# A minibinder interface with a gammaproteobacterial peptidyl-prolyl cis-trans isomerase

Target sequence: MTEHRIGPDMEVTLHFAIKLDNGDVVDSTFQKNPATFKVGDGNLLPGFEGVLFGLKSGDKRVLAIEPEQGFGQHNPQNVQVMPRGNFQDMELSEGLLIIFNDAANAELPGVVKLIDDSHVTIDFNHPLAGKPLSFEVEILSVRPA

Starting binder: MKAYIIMTFEEFKDYLREKFKDNPEKFRRVIMMLEKLYNSGNEELYSIAAILLYYYIKGGRRFLFLR

Backbone model:
């Protein structure tokens, strides 16, 4: 039985969990079916793939993912304060998903972060931007794809 | 020239039902997860999950938790 290590052209099956620094679990397979991906297929961000390189079947790790390896830095220029009148009589709450269309008809999702009497603050960043993450993994198999 | 589309939790579930109509097992798993988050009162974690799922539906293969 040839022992393979994670790297280019490998198919990996694993359990994983992604957690915020406060312990909240963003995603996990540990109570579900494991995930399978081929290195480079786009299902996993390059920074997450990169920290797996060299691991093999049976390995268990908790790996730190800094924002630059994950979803990038939070950019304050992507946070916009808009007059509440722009939303008319809509029922707004913090955490509400709002989809905007730009001039090119590209959809731009944002999250309501703050509501006051006159303004609504919308964050258009990726929701994990700027967040250091914990990537817990248990490698189940590594084989040529 | 921006337009607004706002979904309540029930509207978002209906949207997901339509998008996952060819994979009812995945729909059930996703809804179970979202309902648990929504009812937990952890609004930030719910919004993270909802946005990531929206990106997945838009054709992003970088959504991690639909396994």
């Amino acid at each position: 039985m040839t022992e393979h290590r994670i790297g280019p052209d490998m198919e990996v099956t694993l359990h994983f969990a992604i957690k915020l620094d406060n312990g909240d679990v963003v995603d996990s397979t540990f109570q579900k079916n494991p995930a399978t991906f081929k290195v480079g297929d786009g299902n996993l961000l390059p920074g997450f793939e990169g920290v797996l390189f060299g691991l093999k079947s049976g390995d268990k790790r908790v790996l730190a993912i800094e924002p630059e390896q994950g979803f990038g830095q939070h950019n304050p220029q992507n946070v916009q304060v808009m007059p509440r009148g722009n939303f008319q009589d809509m029922e707004l709450s913090e955490g509400l998903l709002i989809i905007f269309n730009d001039a090119a008809n590209a959809e731009l999702p944002g999250v309501v972060k703050l509501i006051d009497d006159s303004h609504v603050t919308i964050d258009f960043n990726h929701p994990l931007a700027g967040k250091p993450l914990s990537f817990e993994v248990e490698i189940l198999s590594v084989r040529p794809a | 020239m921006k337009a607004y589309i706002i979904m309540t939790f029930e509207e978002f579930k209906d949207y997901l039902r339509e998008k996952f109509k060819d994979n009812p097992e995945k729909f059930r798993r996703v809804i179970m997860m979202l309902e648990k988050l929504y009812n937990s009162g952890n609004e930030e974690l719910y919004s993270i999950a909802a946005i990531l799922l929206y990106y997945y539906i838009k054709g992003g293969r970088r959504f991690l938790f639909l396994r």

The structures and outcomes described here were all computed, and none was measured.

## The first strand, helix 3 and the tail

The first step introduced A3L, L45Y and R67V into the starting binder, which served as the template. A3 had grazed target F100 and N101, L45 had rested on target D24 and V26, and R67 had lain against target T29 and A35. The variant ranked lower. It could not be placed reliably on the target, so the cause remained unclear.

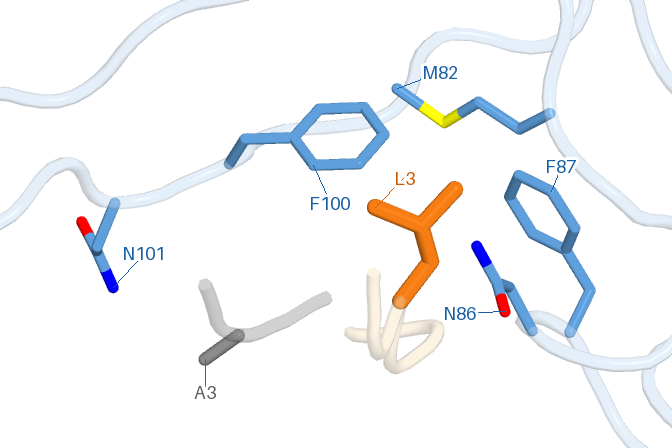
A3L overlaid on the template's pose near target F87, F100 and N101, with the old side chain gray, the new one orange and target residues blue. In every panel, a dashed line is a polar contact in that particular model; some don't hold up in repeat predictions, and the text doesn't count them.

Step 2 combined I6L with L45N and R67Y. I6 had occupied a hydrophobic patch formed by target M90, L96 and I98. Predicted affinity decreased, again without a dependable pose. Both steps had replaced binder L45 and R67, but neither isolated their roles.

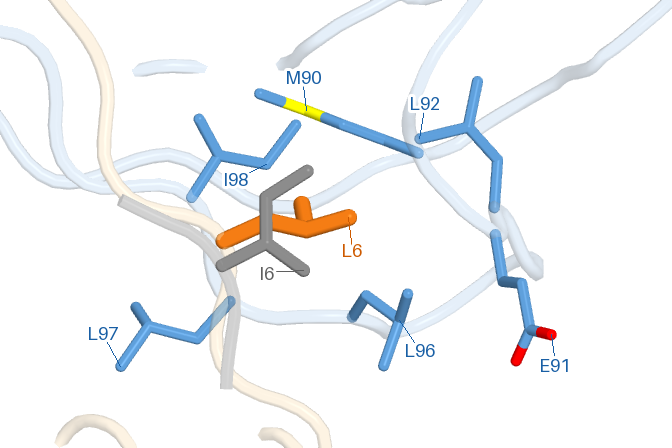
I6L beside target M90, L96 and I98.

Step 3 tested A3V, Y4R and L64R. Besides the light contact made by A3, Y4 had leaned on target F100, and L64, in the binder's C-terminal tail, on target F16, I18 and D27. The ranking was essentially unchanged. V3 packed against target F87 and F100, while R4 formed a backbone hydrogen bond with target I99 and a salt bridge with target E107. R64 left its largely nonpolar site, and other packing was lost, so gains and losses may have cancelled.

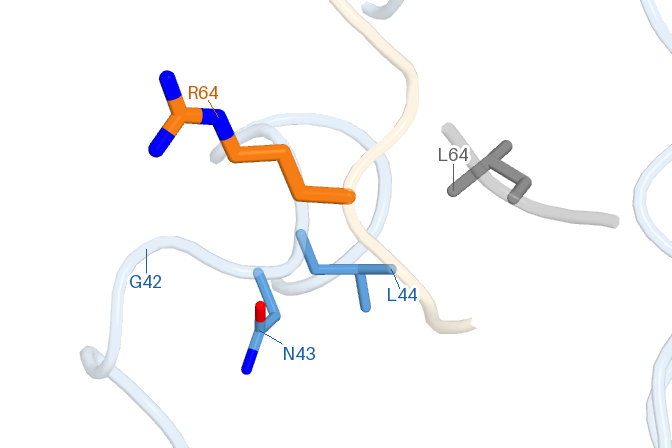
L64R near target G42, N43 and L44, with the old binder overlaid on the new pose.

In step 4, the mutations were S47P, R61D and L66I. S47 had brushed target G95 and V111, R61 had brushed target G42 and N43, and L66 had no regular partner. The result was a poorer predicted binder with an uncertain pose. Proline may have distorted helix 3, although it was not tested alone.

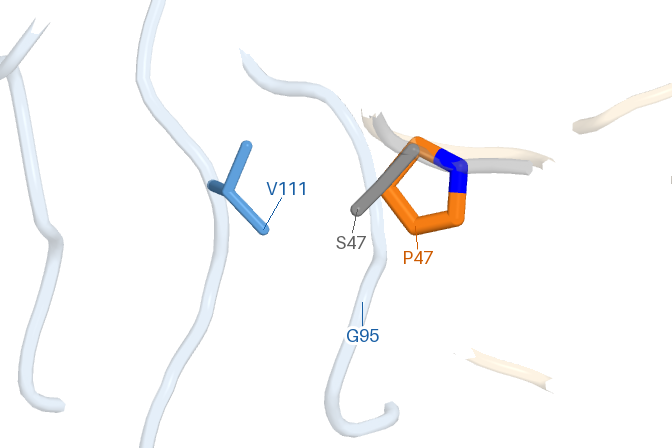
S47P beside target G95 and V111.

Step 5 joined M1I, at a residue just touching target N101, to L64V and L66I in the tail. The variant ranked level with the template. I1 settled on target F100, whereas V64 and I66 only skimmed target D27. As in step 3, the leucine's packing at position 64 appeared expendable, at least alongside other mutations.

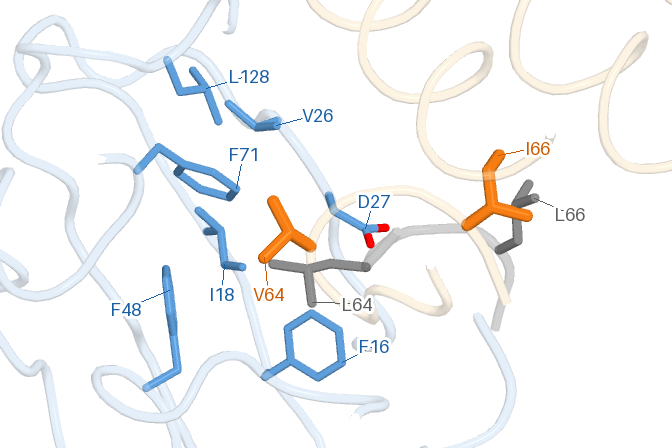
L64V and L66I near target F16, I18, V26 and D27.

## Helix 3 and its surroundings

Step 6 made the single mutation I51V, where isoleucine had packed against target L97, V111 and P127. It was predicted to stabilize the complex, and the variant became the template. V51 kept target P127 and reached target P109, while binder F12 met target L97 and binder F65 met target F16, although I5 and R67 lost some packing. Removing a methyl group may have let the helix seat more comfortably on this nonpolar surface.

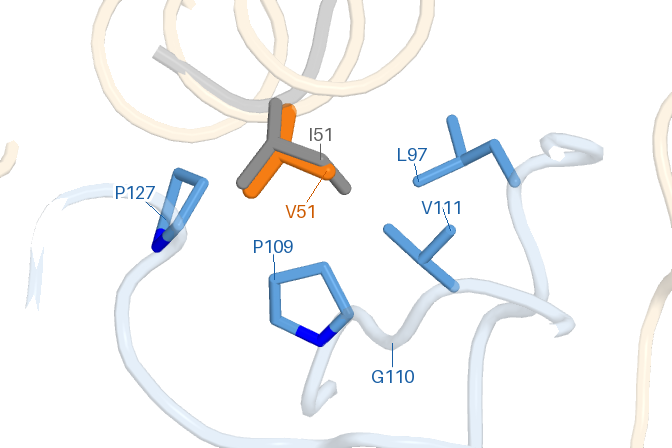
I51V among target L97, P109, V111 and P127.

Step 7 introduced F63I at a tail residue that had scarcely reached target N43. Predicted affinity held roughly steady. I63 found no consistent partner, suggesting that this position contributed little in that template.

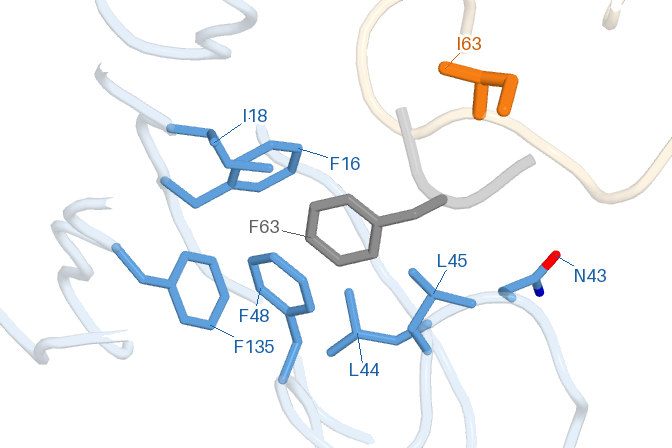
I63, from F63I, near target F16, I18, N43 and L44.

Y46I, in step 8, replaced a helix residue with no persistent target contact. The variant ranked far lower and had no reliable pose. Interface contacts did not explain this; the tyrosine may have supported the binder's own fold.

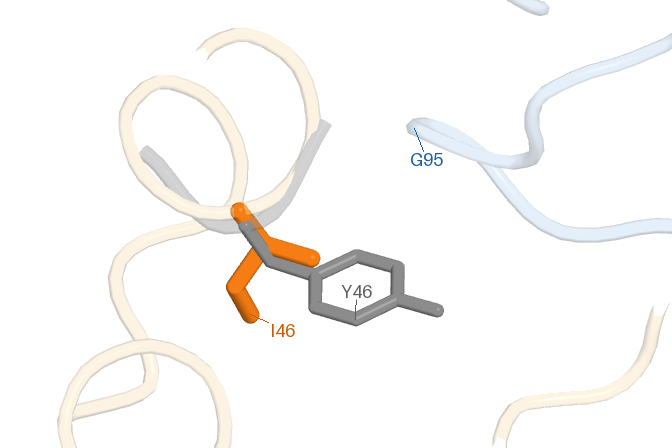
Y46I near target G95.

Step 9 tested N42H in the loop before helix 3, where asparagine had hydrogen-bonded to target D24. Predicted affinity decreased. H42 made no lasting contact, probably because its ring could not present a donor to the carboxylate as the amide had.

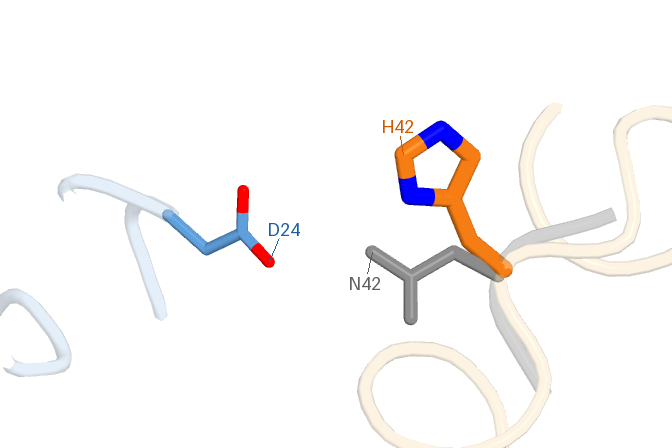
N42H beside target D24.

Step 10 combined K2R, I6M and I48Y. K2 had lain on target D102 and A103, I6 on its hydrophobic patch, and I48 on target L20, P127 and L128. This was a much poorer predicted binder, with no trustworthy pose. Reshaping two nonpolar contacts may have spoiled the fit, but the effects could not be separated.

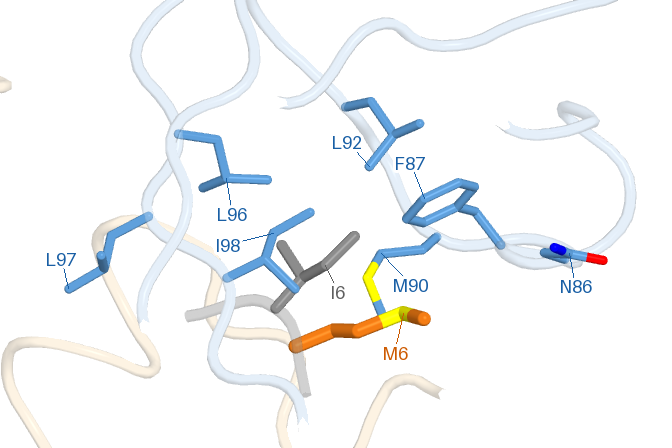
I6M among target M90, L92, L96 and I98.

In step 11, L52F enlarged a residue that had rested on target P127. The mutation was predicted to destabilize the complex. F52 reached target F71, H126 and L128, but binder V51 lost target P109, Y55 lost target H126, and F65 lost its backbone hydrogen bond to target D27. The ring apparently gained contacts at its neighbours' expense.

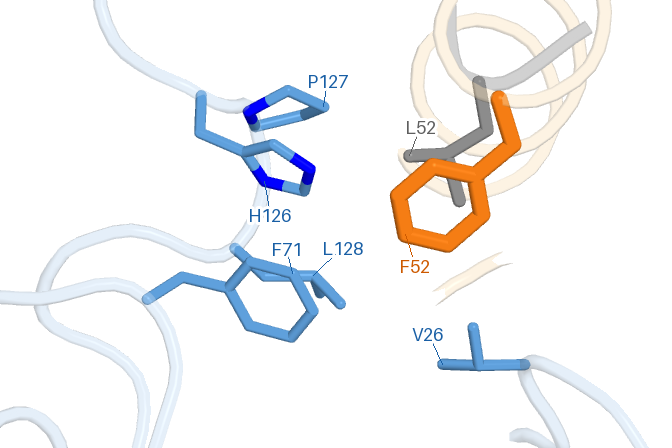
L52F near target F71, H126, P127 and L128.

Step 12 brought together E43R, I48V and Y54A. E43 had sat against the like-charged target E94, I48 on target L20, P127 and L128, and Y54 on target I99 and P109, with a hydrogen bond to target E107. The variant ranked far worse and could not be positioned with confidence. Any relief of charge repulsion was plausibly outweighed by shrinking two packing residues.

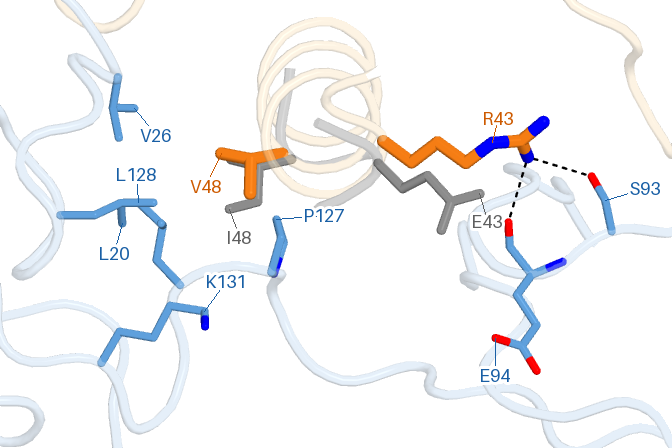
I48V and E43R near target L20, E94, P127 and L128.

## The strand pairing, helix face and tail

The mutations of step 13 were I5R, S47T and L66F. I5 had paired through its backbone with target I99, S47 had rested on target G95 and V111, and L66 had lacked a steady partner. Predicted affinity increased greatly, and this variant became the template. R5 kept the pairing and also packed on target I99, as arginine's long aliphatic stem allows. T47 added a hydrogen bond to the backbone of target G95, while F66 remained unengaged. Binder M1 gained target L108, and Y4 gained target I99 and N101. A better-seated strand and an anchored helix could explain the result, but no mutation was isolated.

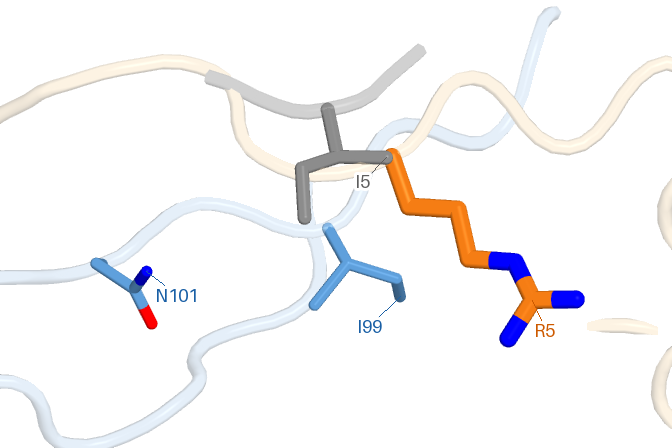
I5R beside target I99 and N101.

Step 14 tried L64M, at a leucine that by then only grazed target D27. The ranking hardly moved. M64 packed on target F16 and L44, yet, like the earlier changes at this position, brought no clear predicted benefit.

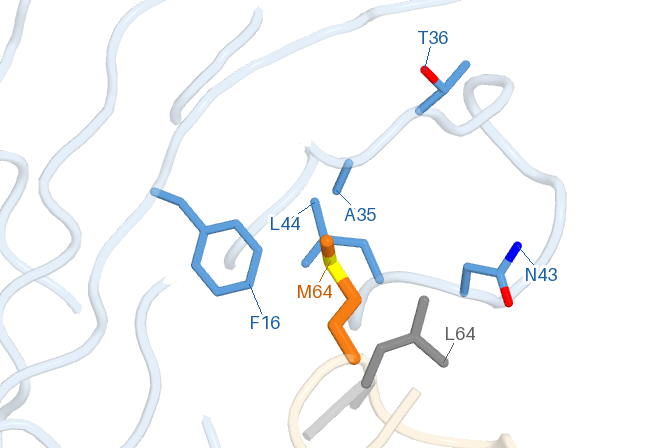
L64M near target F16, A35 and L44.

Step 15 combined A50W, Y55I and F65K. A50 had just reached target L97, Y55 had packed on target P109 and H126, and F65 had brushed target V26 and D27. The variant ranked far lower. W50 took up target L97 as binder V51 lost it, I55 kept only glancing contacts, and K65 lay against target N43. Crowding by tryptophan and loss of the tyrosine's broad face were both possible causes.

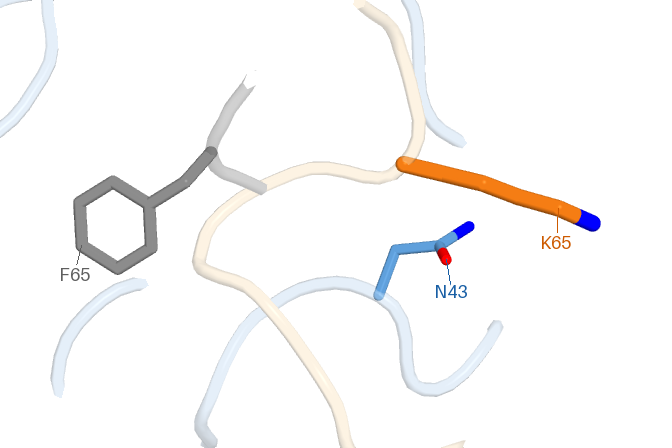
F65K beside target N43, with the old binder overlaid on the new pose.

G60Q, in step 16, altered a loop residue with no stable target contact. Predicted affinity stayed about the same. Q60 likewise found no partner, and the contacts gained and lost elsewhere seemed to balance.

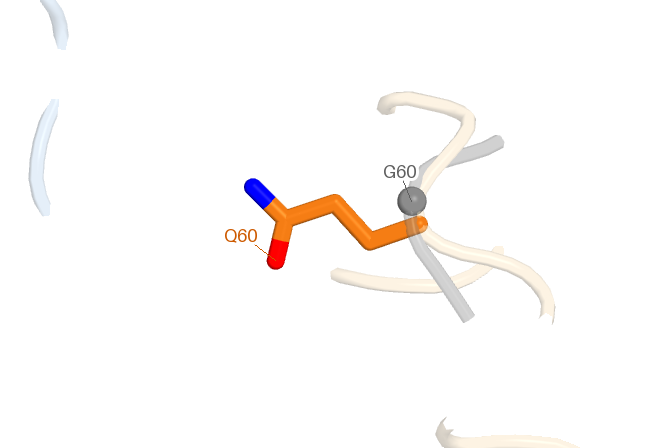
G60Q, with no target residue close enough to be drawn.

Step 17 used Y54F to remove the hydroxyl that had hydrogen-bonded to target E107. The variant was a poorer predicted binder. F54 still packed on target I99 and P109, which pointed to the missing hydrogen bond as the likely cause, although binder R5 and T47 also lost packing.

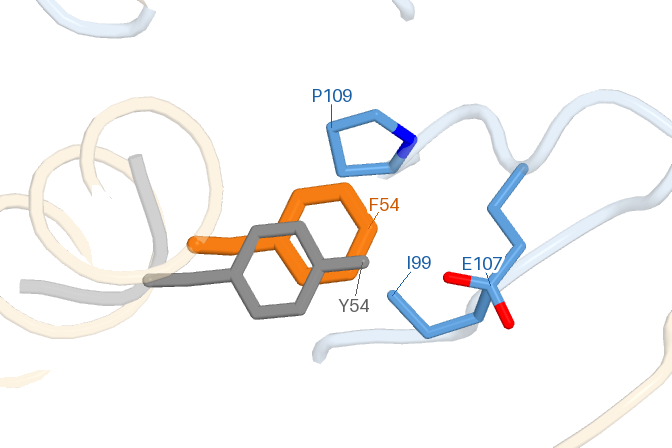
Y54F among target I99, E107 and P109.

Step 18 introduced Y4M, F65Y and F66W. Y4 had paired with the backbone of target I99 and packed on target I99, F100 and N101; F65 had made only light contacts, and F66 no steady ones. The set was predicted to destabilize the complex severely. M4 turned to target F87, M90 and F100, Y65 met target F71, and W66 remained unengaged. Binder A3 now paired with target N101, and M1 lost target F100, L108 and F124. The strand seemed to have slipped in register, though no single mutation could be blamed.

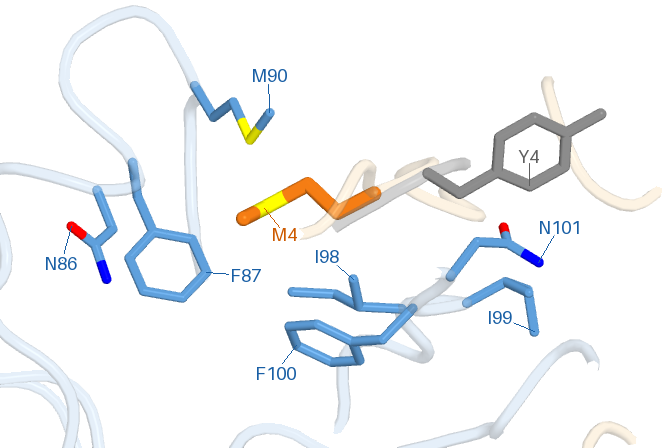
Y4M near target F87, M90, I99 and F100.

## The interface as a whole

The best design was the template from step 13, which carried I5R, S47T, I51V and L66F. It ranked far higher than the starting binder, and its interface was predicted with confidence.

Final binder: MKAYRIMTFEEFKDYLREKFKDNPEKFRRVIMMLEKLYNSGNEELYTIAAVLLYYYIKGGRRFLFFR

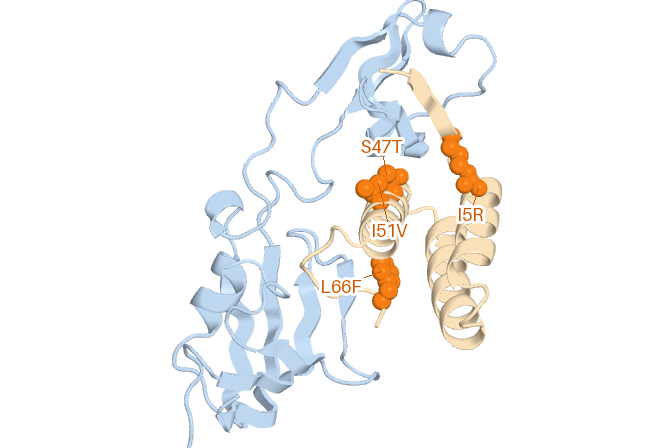
The final complex, with the target pale blue, the binder pale orange and the side chains that differ from the start as orange spheres.

The predictions favored a binder strand paired with the backbone of target L97, I99 and N101. Along it, binder M1 and Y4 covered target F100, R5 lay on target I99, and I6 filled the hydrophobic patch at target M90, L96 and I98.

On helix 3, they favored moderately sized aliphatic residues at binder positions 48, 51 and 52, around target P127, and tyrosines at 54 and 55, over target P109. Hydrogen bonds ran from binder N42 to target D24, from T47 to target G95 and from Y54 to target E107. Binder E44 and K58 formed salt bridges with target K131 and E107, respectively, though neither was tested. In the tail, binder F63 ended up on target F16, I18, L44 and F48, while position 64 tolerated varied side chains.

The predictions argued against aromatic bulk at binder position 52, against losing the hydrogen bonds of N42 or Y54, and against replacing Y46 with isoleucine despite its lack of steady contacts. Additional contacts were not favored when they came with the displacement of established ones.